# Designing a minibinder against a Bacteroidales CBM50|GH73 protein

The target was a Bacteroidales protein of CAZy families CBM50|GH73, or possibly one domain of it.

Target sequence: MGLLILLARNGDTFKSLGKEFGISRRKLVKYNDLHRDYTIVDGDIIYLKEKNKKATGDYTVYVVKDGDSMHTISQKFGIRLKNLYKLNAKDGDYVPEIGDMIWLK

Starting binder sequence: ERPVLVLLFFLFRLRRDDLEEILDALREPRSSGDSRLIIWFEDGDGSDDGEVTAYIFVEARSSSERQKYYNLFFSLFKKIFLKKKKKQ

Structure prediction before any mutation:
Amino acid sequence: MGLLILLARNGDTFKSLGKEFGISRRKLVKYNDLHRDYTIVDGDIIYLKEKNKKATGDYTVYVVKDGDSMHTISQKFGIRLKNLYKLNAKDGDYVPEIGDMIWLK
Amino acid sequence: ERPVLVLLFFLFRLRRDDLEEILDALREPRSSGDSRLIIWFEDGDGSDDGEVTAYIFVEARSSSERQKYYNLFFSLFKKIFLKKKKKQ
Repeated sequence: MGLLILLARNGDTFKSLGKEFGISRRKLVKYNDLHRDYTIVDGDIIYLKEKNKKATGDYTVYVVKDGDSMHTISQKFGIRLKNLYKLNAKDGDYVPEIGDMIWLK
Repeated sequence: ERPVLVLLFFLFRLRRDDLEEILDALREPRSSGDSRLIIWFEDGDGSDDGEVTAYIFVEARSSSERQKYYNLFFSLFKKIFLKKKKKQ
């Protein structure tokens, strides 16, 4: 149940990363729950394999901090975005607020 | 003419809370170098302390980049070690 990431560099694209690692652009976009049009930013966490359906280990709850979104939390803990919404009984319109408790399992 | 490409390998046993600190340190603005950082997180064995094992691979492009990451990871190792001593 491991997670495989790279830290993006300025100028990376899903196309260039796909060539570098032998992973289709479509898969890279899917693994990261992003859209084809997303512009990769220096320091982005980019998953090179599918994320997990839920957190592993001891983590069960995360308290939302300033600047969090459901996507940033999904990237932080390596949980597929749809599964993160499902774990919390939320739909895609939900916007987390500071102090909200997000279930990771 | 071309820089020597060297893969550096670092292994950390750390709490998930400390993972963000490692990632932040790795994201610090770097010189024009194009080091590639790949990280594999392997869940521990379900140990009581909630630690994970992080395998960090750095594709370094020059000796100065190698020394930079070596120094960086030594600093991080000491910091994490001191945290563990304080908790004891």

All structures and effects on binding were inferred from computational predictions, not measured.

## Candidate 1: S31L and L37V

Applied to the starting binder, S31L and L37V were predicted to benefit binding. In the binder's second strand, V37 kept leucine's backbone hydrogen bond and packing with target L7. L31, in the first helix, grazed target R9, which traded an unfavorable neighbor, binder R30, for a hydrogen bond with binder Y69. Reduced charge repulsion may have helped. This became the working design.

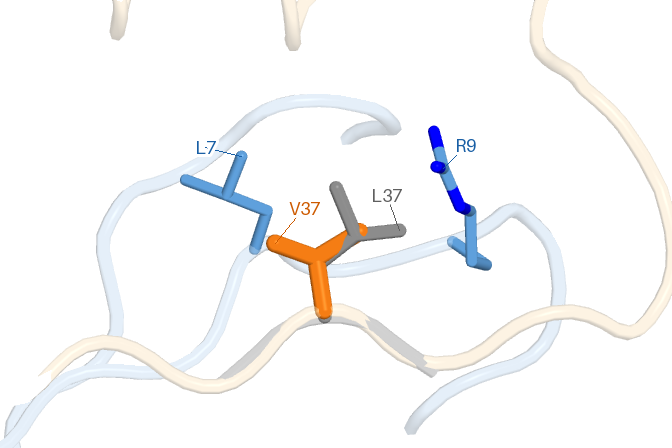
L37V beside target L7 and R9, with the old side chain gray, the new one orange and target residues blue. Throughout, dashed lines are the polar contacts of just the one model drawn; only those that persist from model to model count as bonds in the text.

## Candidate 2: R36F and F41W

R36F with F41W was flagged as probably far looser than the working design. On the second strand, R36 had formed salt bridges with target D12 and E20, while F41 lay against target L3 and I5. Phenylalanine cannot form those bridges, but the binder could not be placed reliably, leaving the cause uncertain. Neither substitution was kept.

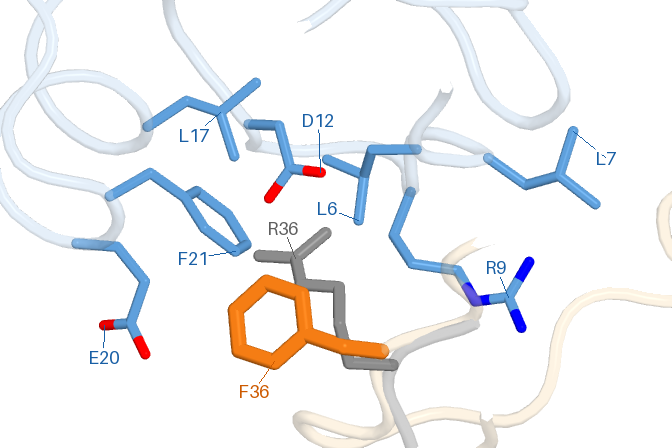
R36F with target residues including D12, E20 and F21.

## Candidate 3: R16H and L26W

R16H and L26W seemed to diminish predicted affinity. In the first helix, R16 had reached target F77 and the backbone of K76, whereas histidine met target T56, G57 and Y59. W26 only brushed target L7, where leucine had packed. Either lost contact could have mattered, and the pair was dropped.

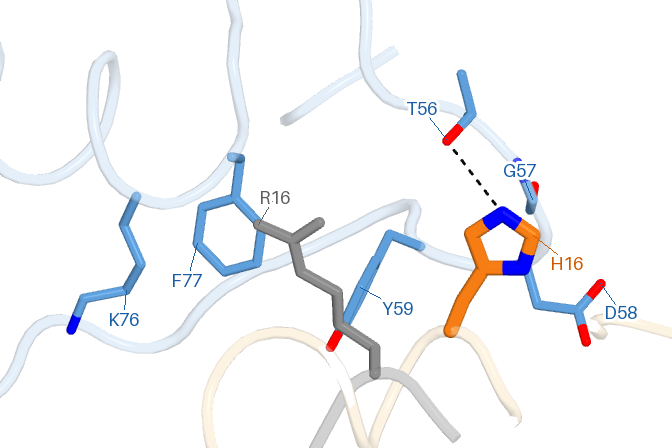
R16H with target T56 through Y59, K76 and F77.

## Candidate 4: L5I and D49P

L5I and D49P probably left modelled binding just as tight. Binder position 5, in the first strand, had no stable target contact either way. Loop residue 49 merely skimmed target D58, and as proline G57 too. The working design stayed unchanged.

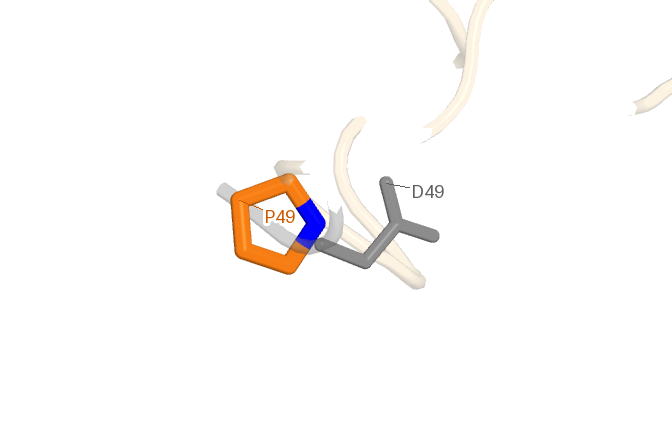
D49P, with no target residue near enough to draw.

## Candidate 5: E20P and F41I

With E20P and F41I, the complex was predicted to hold as before. Proline removed the first helix's salt bridge to target K76 but rested against K76 and F77. I41 kept the backbone hydrogen bond to target L3 while losing contact with target I5. Neither the bridge nor the aromatic ring appeared essential, though the pair was not adopted.

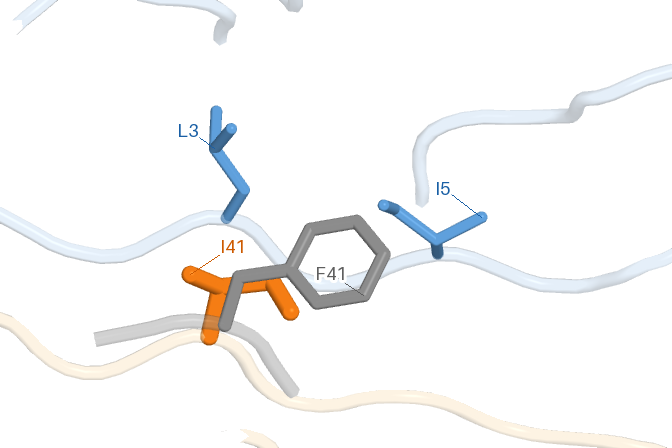
F41I beside target L3 and I5.

## Candidate 6: E20R and D43F

E20R and D43F were predicted to be detrimental to binding. Arginine gave up the salt bridge to target K76, which it might also repel. Loop residue 43 lost its hydrogen bond to target T56 and instead met target M1, G2 and L3. These new contacts apparently did not compensate, and both substitutions were discarded.

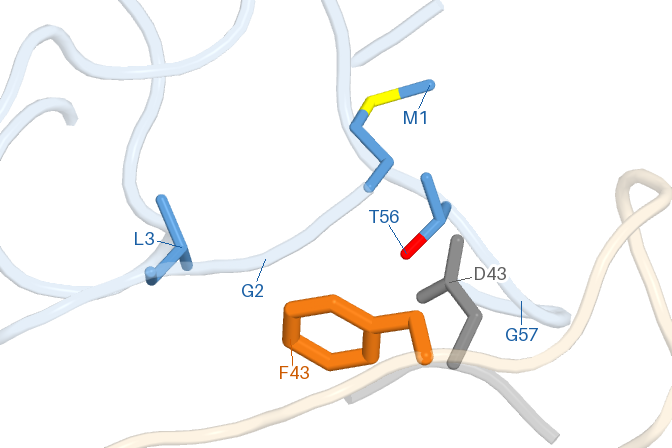
D43F with target M1, G2, L3, T56 and G57.

## Candidate 7: R30V and F41I

R30V with F41I registered as probably tighter than the working design in the prediction. R30, in the first helix, had lacked a stable contact, whereas valine nestled against target L7 and R9, and neighboring binder L31 now reached target D42. I41 retained the backbone bond to target L3 without phenylalanine's packing. The added helix packing is a plausible cause, although R30V was never tested alone. Both were carried forward.

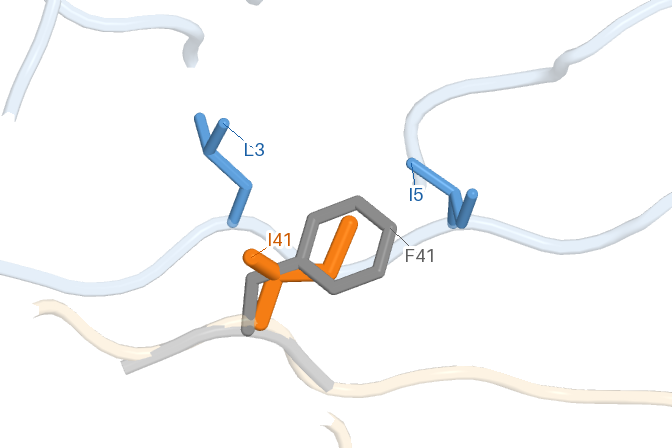
F41I alongside target L3 and I5.

## Candidate 8: R15H and R16K

R15H and R16K seemed to leave computed affinity intact. Loop position 15 remained peripheral. K16 stayed against target Y59 and exchanged hydrogen bonds to target Y59 and K76 for a salt bridge with target D58, perhaps an even trade. Neither was retained.

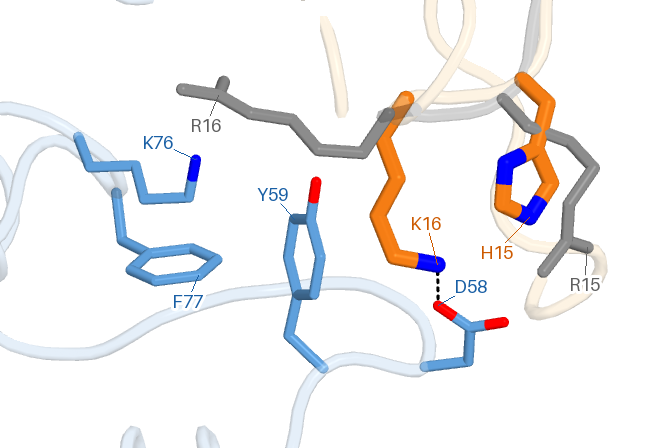
R15H and R16K with target D58, Y59, K76 and F77.

## Candidate 9: L31F and I41V

L31F and I41V were expected to leave the binder holding on just as tightly. F31 swapped packing against target D42 for a backbone hydrogen bond to target R9, while binder V30 lost its packing. V41 preserved the backbone bond to target L3, which suggested that this bond needs no large side chain. The working design stood.

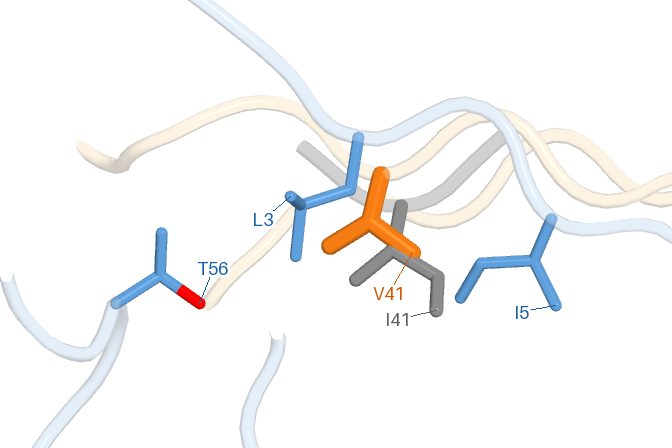
I41V near target L3, I5 and T56.

## Candidate 10: R36K and I38T

Owing to R36K and I38T, the modelled complex weakened greatly. R36 had bridged target D12 and E20 while lying against target L6, R9 and F21. Lysine kept only the E20 and L6 contacts. On the same strand, threonine lost isoleucine's packing against target F21. Losing both a salt bridge and the cover over F21 may explain the large drop. The pair was rejected.

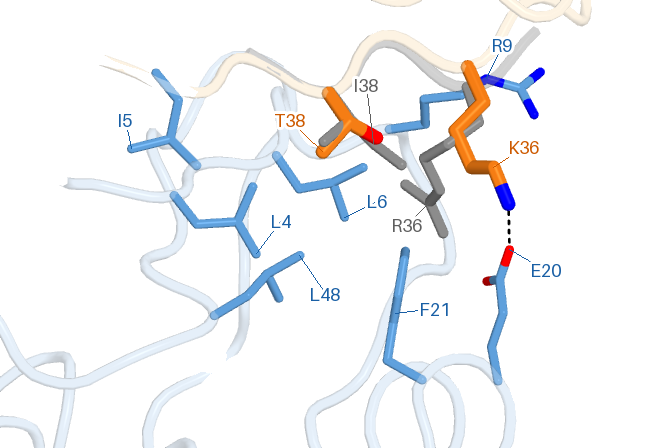
R36K and I38T with target residues including L6, E20 and F21.

## Candidate 11: R36W and I38L

In this binder, R36W and I38L were predicted to harm binding. Tryptophan packed only against target R9 and made no salt bridges. Leucine, although as hydrophobic as isoleucine, no longer met target F21, so shape may matter here too. Neither was kept.

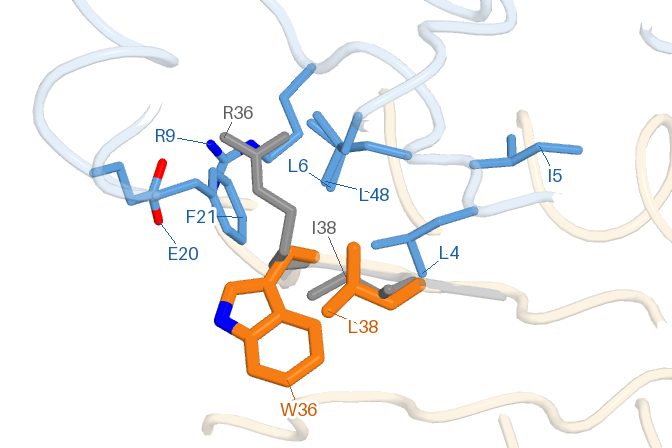
R36W and I38L with target residues including R9, E20 and F21.

## Candidate 12: E20M and S35M

The prediction marked E20M with S35M as probably much looser than the working design. M20 touched target K76 without the salt bridge, and loop position 35 still only grazed target R9. Binder R16, D34 and D43 each lost a hydrogen bond. Since candidate 5 had tolerated losing the same bridge, the contacts did not readily explain so large a drop. Both were discarded.

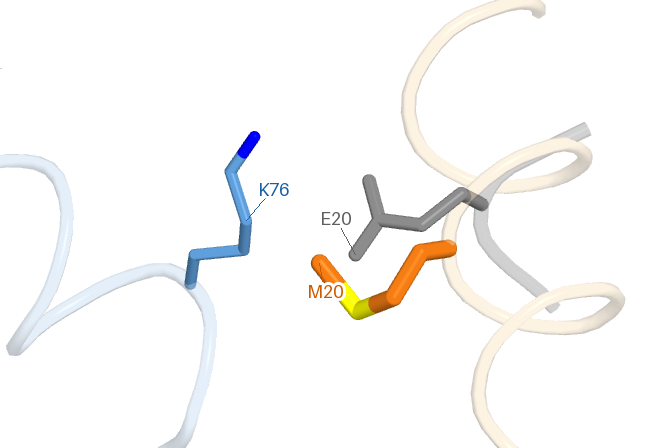
E20M beside target K76.

## Candidate 13: E20D and R27M

E20D and R27M appeared to preserve predicted affinity. The shorter acid still paired with target K76. In the first helix, M27 lost arginine's hydrogen bond to the backbone of target G43 but packed against target L7 and G43, possibly offsetting the loss. The pair was not adopted.

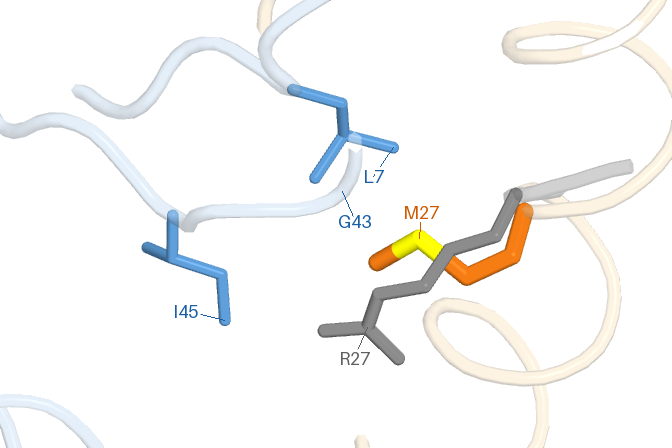
R27M with target L7, G43 and I45.

## Candidate 14: R36M and V37A

R36M and V37A probably left the binder less tightly bound, as modelled. Methionine kept contact with target F21 but could not bridge target D12 and E20. A37 maintained the backbone bond to target L7 and packed against it, making the missing arginine the likelier cause. The working design was unchanged.

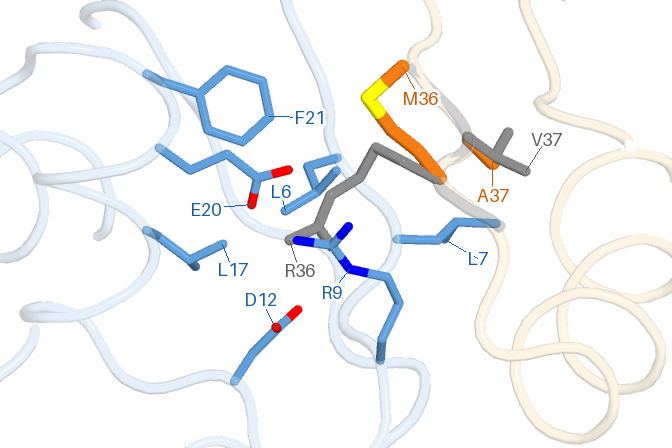
R36M and V37A with target residues including L7, D12, E20 and F21.

## Candidate 15: R27E and I38E

With R27E and I38E, the predicted complex weakened sharply. E27 lost arginine's hold on target G43. E38 still lay against target F21, but placing a carboxylate in hydrophobic surroundings usually carries a desolvation cost. Either could have contributed, and neither was retained.

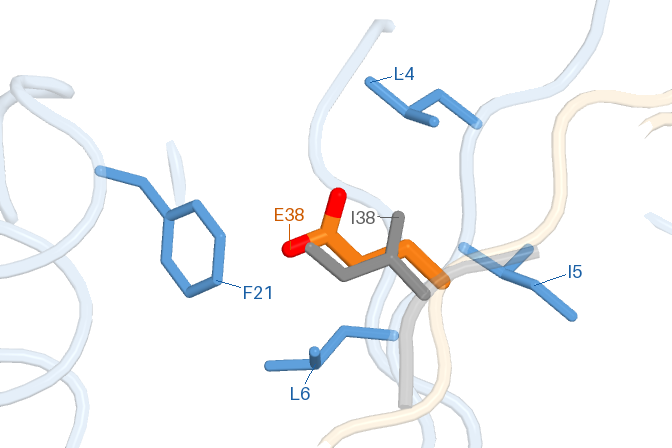
I38E with target L4, I5, L6 and F21.

## Candidate 16: R16A and R36E

Applied together, R16A and R36E were predicted to impair binding. A16 kept its contacts with target Y59 but lost the bond to the backbone of target K76. E36 gained a salt bridge with target R9, yet forfeited those with target D12 and E20 and sat close to the latter's negative charge. That exchange looked unfavorable, and the pair was dropped.

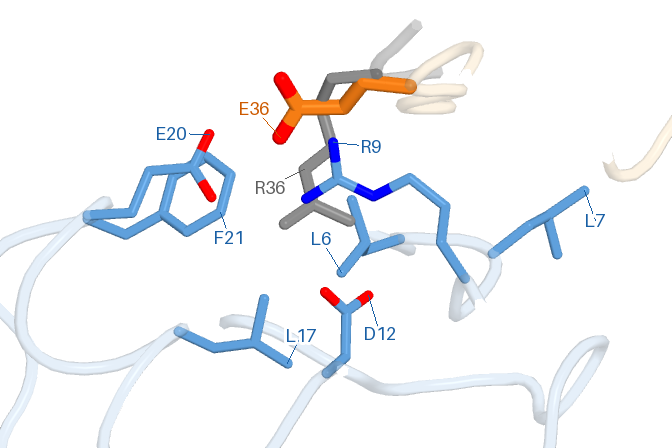
R36E with target residues including R9, D12 and E20.

## Candidate 17: W40A and Y70E

W40A with Y70E was computed to be probably tighter than the working design. On the second strand, W40 had covered target G2, L3, L4 and K49, whereas alanine only skimmed target M1, L3 and L4. Position 70, in the second helix, made no stable target contact before or after. Binder E1 gained a salt bridge with target R9, but the contacts at the substituted sites did not explain the improvement. Both were kept.

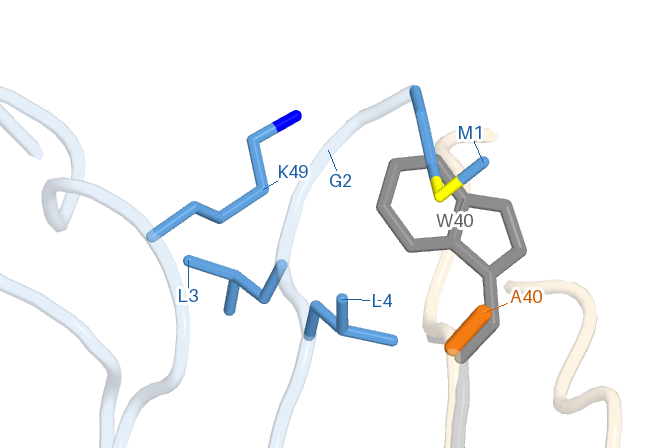
W40A with target M1 through L4 and K49.

## The final design and what the target wants

Candidate 17 was the best overall, combining R30V, S31L, L37V, W40A, F41I and Y70E. It was predicted to bind far better than the starting binder, with a confidently modelled interface.

Final binder sequence: ERPVLVLLFFLFRLRRDDLEEILDALREPVLSGDSRVIIAIEDGDGSDDGEVTAYIFVEARSSSERQKYENLFFSLFKKIFLKKKKKQ

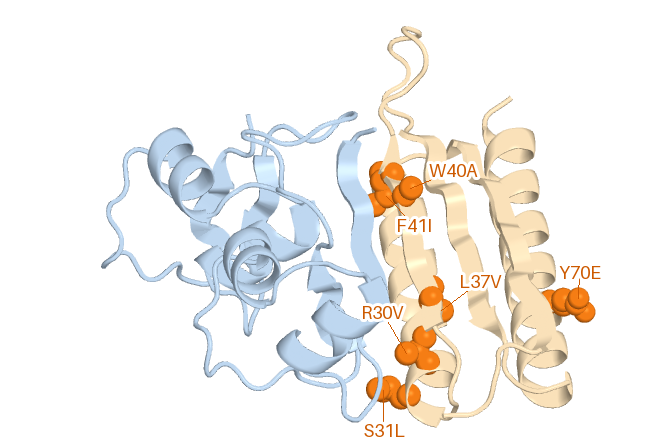
The final complex, with the target pale blue, the binder pale orange and side chains that differ from the start as orange spheres.

The predictions favored a binder strand whose positions 37, 39 and 41 paired through the backbone with target L7, I5 and L3. Modest aliphatic side chains served there, and aromatic bulk at 40 or 41 was unnecessary. They also favored arginine at 36, bridging target D12 and E20, and isoleucine at 38, against target F21. Every candidate replacing either fared worse, although each carried a second substitution.

Along the first helix, the favored design had hydrophobic residues at 26, 30 and 31 facing target L7, R9 and D42. Arginine or lysine suited position 16 beside target Y59, and an acid at 20 was acceptable but not essential. The predictions argued against replacing binder R36 or putting polar side chains at 38 and, more tentatively, against tryptophan at 26, glutamate at 27, and arginine or methionine at 20.